A phenylalanine on a strand near the start of the chain lies among leucines, isoleucines and a methionine, with an arginine and a tyrosine on a nearby loop. This largely hydrophobic site belongs to a thiamin pyrophosphokinase thiamin-binding domain-containing protein from Candidatus Atribacteria bacterium 4572_76, and the binder designed against it was a nanobody.

Target sequence: MTAFIKEPGLEMGIIEREKIFFRKIGAGLSLIPLDEKVSGVTITGCKYSLEAGSLLRYKTRGISNIIEQEKAVITVENGLLSYVLNNDISSSTIPD

Starting nanobody: EVQLVESGGGLVQAGGSLRLSCVASGISSLSPLVAWYRQPPGNERDWVATIMGELTLYADSVKGRFTVSRDNAKNTLYLQMNSLEPEDTATYYCWDILKDIWGQGTLVTVSS

A model of the two together, with the target as the first chain:
């Protein structure tokens, strides 16, 4: 599924298996679990990497990231994950 | 079999407040991914606010004035609207994004 919200400097969408971001260096990327546990999460091309880790819906620390490479890849083995991509830092729409 | 029903709309003077409710009925409850949209007269639907798991997000035009919340025990999504302006006049809809179900809408009219 593609993004369900697209505004200037703000994109929100769903990751079922894989999401690839191209040409987004410097963008903020937040990952938000929609199931209680989302597992097998791998993050590459971002400031904080993850290899086959788990994200818990009620635990928000550590889900914020920054894209640092031309190609950033998020993969998920199990569970439903959502994302917020924000590439307009002067905007007040950045989630806290 | 699942229906979303909005309520709480009406006529209010500029500067006033309203609280909208969206009740899910039927077999299943509201999903973790739900939103409020609005459609001003003669215009397309505009995004207002989203609950995304434990995260809330707002359009710039309503940030600081509107608060989205949910009560899972009541299977209800809320939109608290403060400091209303005539530009907030619209039919307000709730959307369960994961189930792709919209409510029928509730009309909010803000007079100057």

All structures and binding outcomes here were predicted by computer, and none was measured. Residues are numbered sequentially along each chain, with no antibody numbering scheme. Each design was made from, and compared with, the best one so far, called the parent.

The mutation L33->S, in CDR1, was predicted to weaken binding greatly. The leucine had packed against the target's F4, I14 and L34, and with serine there was no reliable model of the complex. A small polar side chain probably could not fill the space among three hydrophobic neighbours.

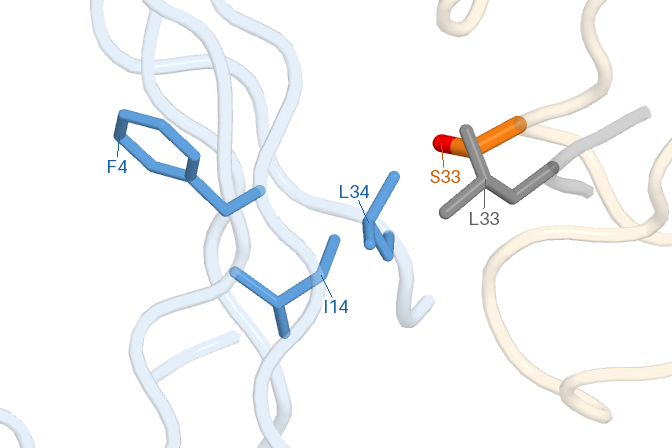
L33->S beside the target's F4, I14 and L34, with the old side chain in gray, the new one in orange and target residues in blue. Each close-up shows one of several predicted models, with close polar atoms joined by dashes; the discussion ignores those that don't recur across predictions.

Combining P32->R in CDR1 with I97->P in CDR3 gave a design that scored below the parent. P32 had rested on the target's L34 and R57, and I97 on its F4, but the new pose was uncertain. Arginine may have been repelled by R57, or proline may have distorted CDR3.

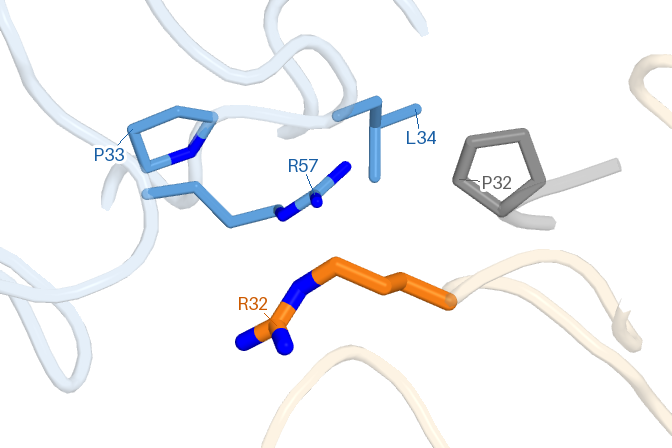
P32->R near the target's P33, L34 and R57.

L33->D with L98->E was predicted to be strongly deleterious. Both leucines had touched the target's L34, with L33 also reaching F4 and I14 and L98 reaching L80. No dependable pose emerged, plausibly because burying carboxylates against nonpolar side chains strips away their water and offers nothing in return.

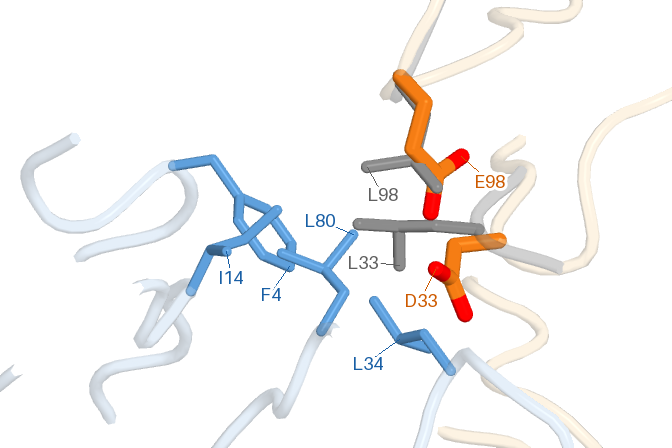
L33->D and L98->E laid onto the parent's pose, with the target's F4, I14, L34 and L80.

A design carrying L33->I and E54->R scored far below the parent and could not be placed with confidence. In CDR2, E54 had formed a salt bridge with the target's R57 and packed against Y58, so arginine reversed a matched charge. Isoleucine kept position 33 hydrophobic but moved the branch closer to the backbone. Either change could have been responsible.

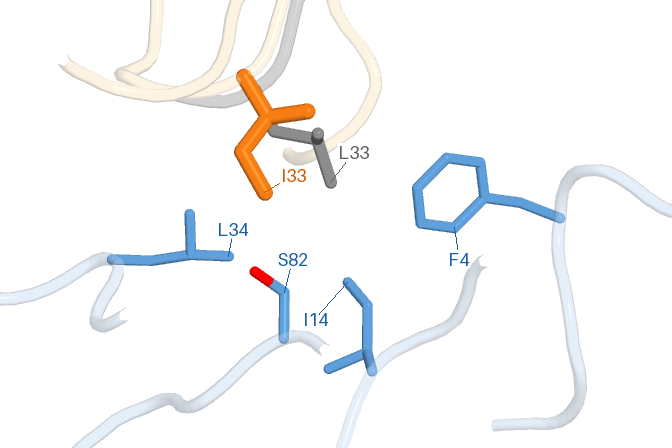
L33->I laid onto the parent's pose, with the target's F4, I14, L34 and S82.

L98->W alone was expected to make a much weaker binder. The leucine had sat against the target's L34 and L80, whereas the tryptophan design had no clear binding mode. Hydrophobicity was apparently not enough here, and the rigid double ring may have been too large.

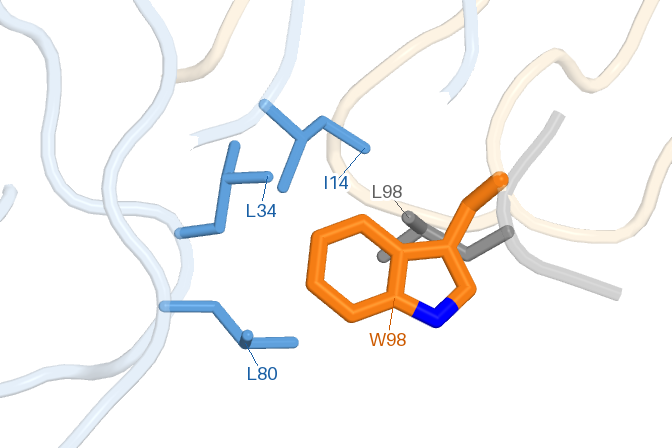
L98->W among the target's I14, L34 and L80.

Pairing P32->S with L33->I was predicted to weaken binding sharply. These neighbours had together covered the target's F4, I14, L34 and R57, and the altered loop gave no trustworthy pose. Serine could have loosened a backbone that proline held in shape, and isoleucine could have fitted poorly.

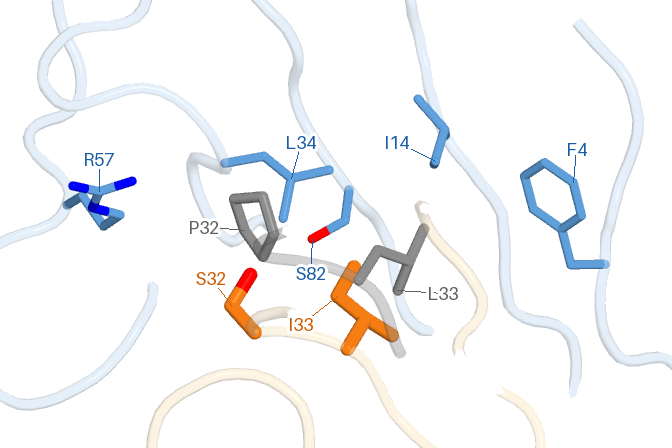
P32->S and L33->I with the target's F4, I14, L34, R57 and S82.

M52->F and E54->R, both in CDR2, together scored far below the parent. M52 had reached across the target's F4, M12, I32, S82 and V84, while E54 had paired with R57. The complex became too uncertain to interpret, leaving both a stiff ring and a reversed charge as possible causes.

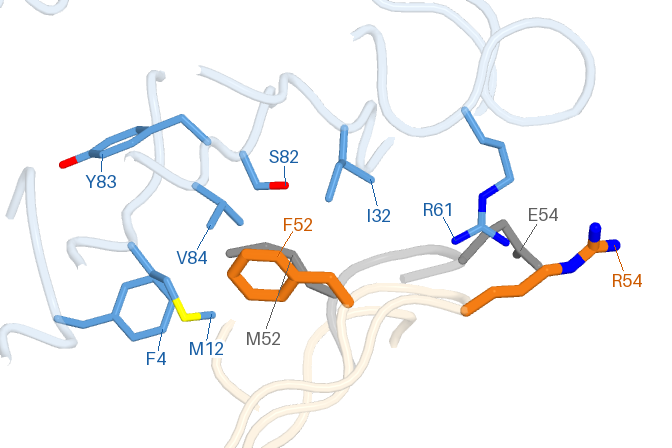
M52->F and E54->R with the target's F4, M12, I32, R61, S82, Y83 and V84.

V34->M with G53->R was predicted to be neutral, so the parent stayed. Binder position 34 had no consistent target contact with either side chain. G53 had only grazed the target, whereas arginine packed against the target's R57 and hydrogen-bonded to its backbone. It also brought two positive charges together, and the binder lost its contacts from P32 to L34 and R57 and from L33 to L34. The gains and costs may have cancelled.

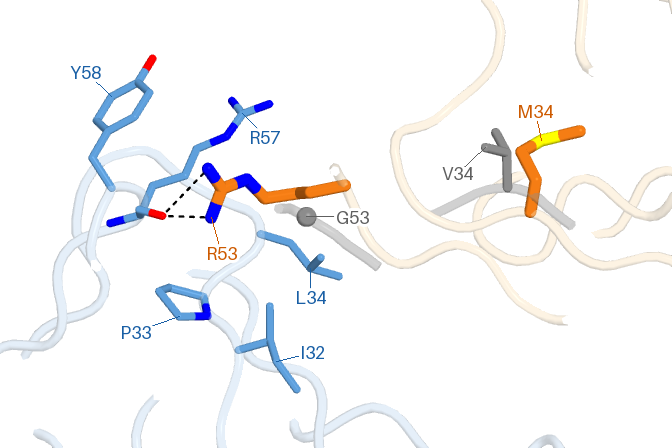
G53->R and V34->M with the target's I32, P33, L34, R57 and Y58.

The single mutation T50->G was predicted to be deleterious. This CDR2 threonine had only brushed the target's I5, so lost contact hardly explains the result or the uncertain pose. Glycine may have made the base of the loop too flexible.

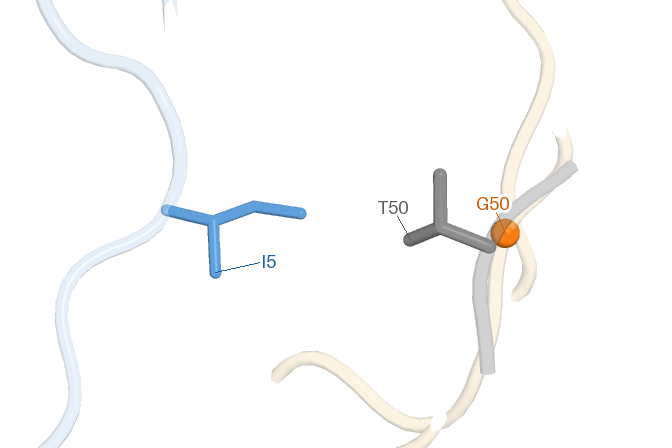
T50->G near the target's I5.

On its own, M52->F was expected to give a much weaker binder, again without a convincing pose. The ring was therefore enough to do harm without E54->R. Methionine could bend to fit among the target's F4, M12, I32, S82 and V84, where a broad, flat phenylalanine probably could not.

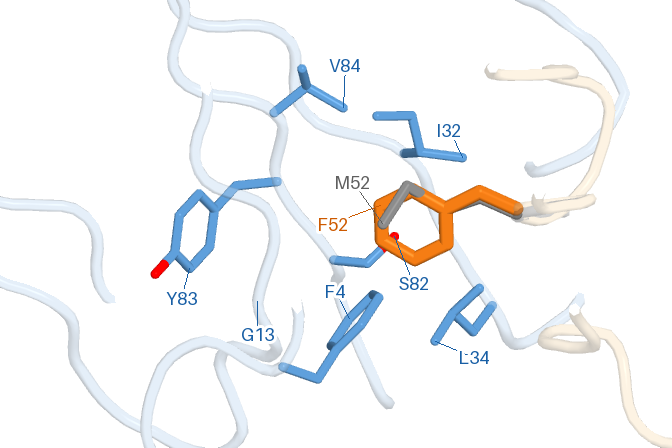
M52->F laid onto the parent's pose, with the target's F4, I32, L34, S82, Y83 and V84.

The design with P32->Y and E54->V scored far below the parent. Both original residues had contacted the target's R57, one by packing and the other through a salt bridge as well. With no well-defined complex to inspect, the effect of the added ring could not be separated from that of the lost acid.

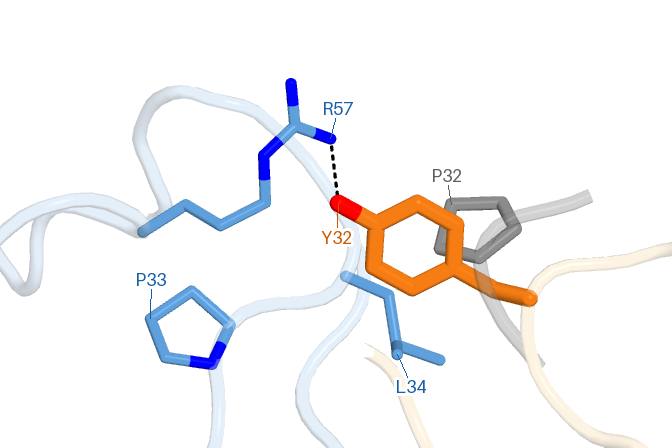
P32->Y beside the target's P33, L34 and R57.

V34->M with G53->V was predicted to strengthen binding, and this design became the parent. M34 again made no steady contact, but V53 packed against the target's I32, R57 and Y58, which glycine had at most skimmed. The gain came even though P32 stopped touching R57 and E54 lost its salt bridge to it. The earlier V34->M design differed only in having arginine at 53, so valine suited this spot better, probably by adding compact packing without a repulsive charge.

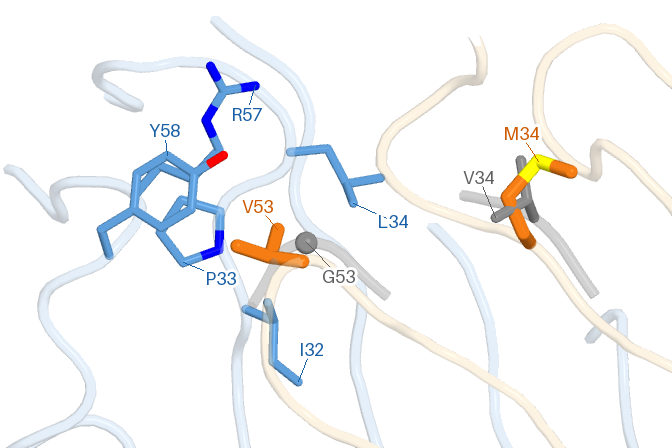
G53->V and V34->M with the target's I32, P33, L34, R57 and Y58.

M52->I scored above the new parent and was carried forward. Methionine had touched the target's F4, M12, I32, S82 and V84, while isoleucine kept only I32, so the contacts do not explain the improvement. A compact, less flexible side chain may have settled CDR2 while avoiding the bulk of phenylalanine.

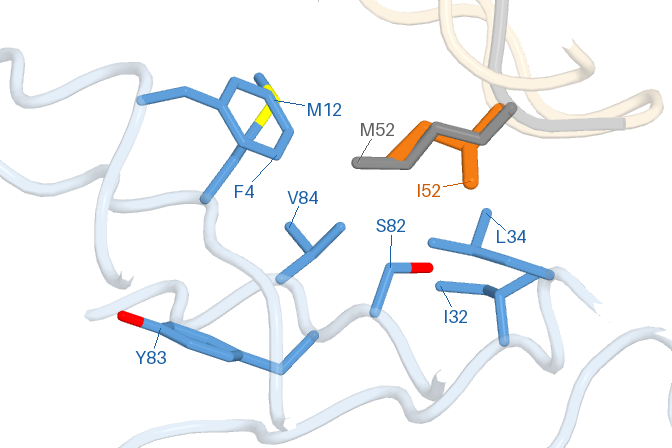
M52->I among the target's F4, M12, I32, L34, S82, Y83 and V84.

L33->I together with I52->Q was predicted to be highly deleterious. The parent's contacts, from L33 to the target's F4, I14 and L34 and from I52 to its I32, gave way to an unresolved pose. Glutamine brought a polar amide into hydrophobic surroundings, a likely cost. L33->I had appeared in other low-scoring designs, though always with a second mutation.

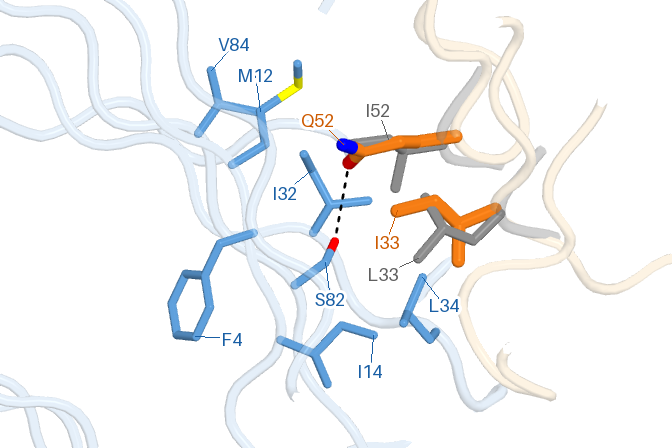
I52->Q and L33->I with the target's F4, M12, I14, I32, L34, S82 and V84.

With E54->F and L57->Y, the design scored about level with the parent and was not kept. E54 had by now formed a salt bridge with the target's R61. Phenylalanine gave that up, kept the contact with Y58 and added T60. At binder position 57, tyrosine touched the target's M12 and V84 just as leucine had. Both positions seemed able to accommodate a ring, at least in combination.

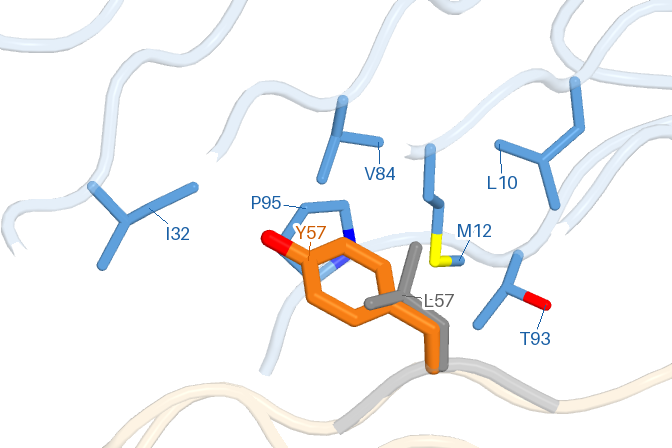
L57->Y with the target's L10, M12, I32, V84, T93 and P95.

P32->Y with T50->V was expected to make a stronger binder and replaced the parent. Proline had been touching only the target's L34, whereas tyrosine hydrogen-bonded to R57 and packed against R57 and Y58. T50 had come to rest on the target's M12, and valine, with a methyl in place of the hydroxyl, reached F4 as well. In the framework, Y37 gained a hydrogen bond to the target's F4 backbone, and W47 gained one to E7.

Neither mutation can take the credit alone. P32->Y had scored poorly alongside E54->V in the starting nanobody, so its effect may have depended on its partner or on the mutations adopted since.

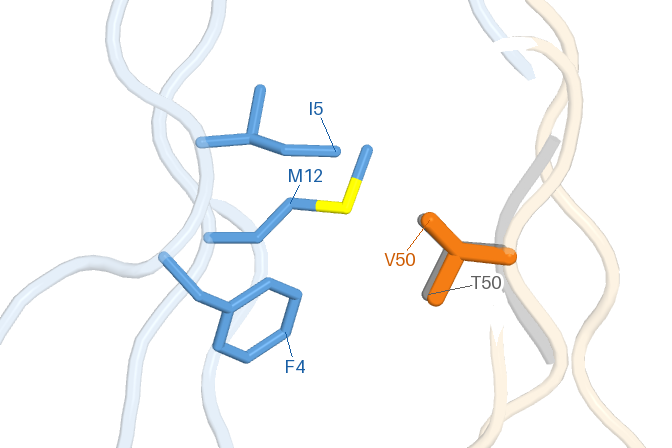
T50->V beside the target's F4, I5 and M12.

L33->V with L55->W was predicted to weaken binding substantially. The shorter valine still touched the target's F4 and L34 but no longer reached I14. In CDR2, tryptophan kept leucine's contact with the target's I32 and exchanged I94 for G62. Each mutation thus gave up a hydrophobic partner, and either loss could have mattered.

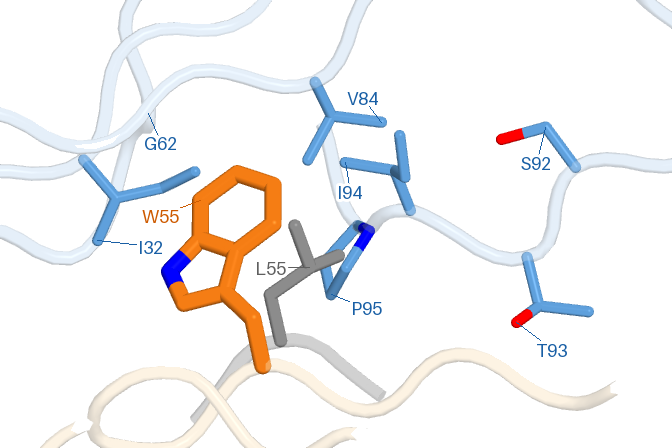
L55->W with the target's I32, G62, V84, S92, T93, I94 and P95.

The best design overall was the one that added P32->Y and T50->V to the earlier V34->M, G53->V and M52->I. It scored far above the starting nanobody, and its interface was predicted with confidence.

Final nanobody: EVQLVESGGGLVQAGGSLRLSCVASGISSLSYLMAWYRQPPGNERDWVAVIIVELTLYADSVKGRFTVSRDNAKNTLYLQMNSLEPEDTATYYCWDILKDIWGQGTLVTVSS

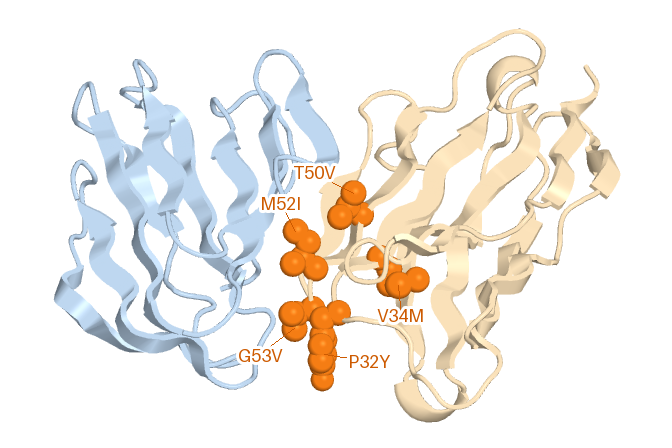
The final complex, with the target in pale blue, the binder in pale orange and the side chains that differ from the start as orange spheres.

Against this target, the predictions favor well-fitted aliphatic side chains over the hydrophobic strands. The target's F4 was the hub, contacted by the binder's L33, V50, W95 and I97. Leucine was preferred at 33, where it spanned the target's F4, I14 and L34, and at 98, beside L34. In CDR2, the favored design had valine at 50, isoleucine at 52 and valine at 53, with L55 and L57 extending the cover over the target's M12, I32, V84 and I94.

Around that core, the predictions favor residues that can both pack and hydrogen-bond: Y32 against the target's R57 and Y58, Y37 at the F4 backbone, W47 at E7, and K63 at the backbone of S90 and S91. A salt bridge from binder position 54 appeared dispensable.

The predictions argue against serine at 33, glycine at 50, phenylalanine at 52 and tryptophan at 98, each of which scored lower on its own. Paired mutations add less certain warnings about acids in place of the core leucines, isoleucine or valine at 33, glutamine at 52, arginine at 54 and tryptophan at 55. At the centre of this site, the right shape appeared to count for more than extra bulk.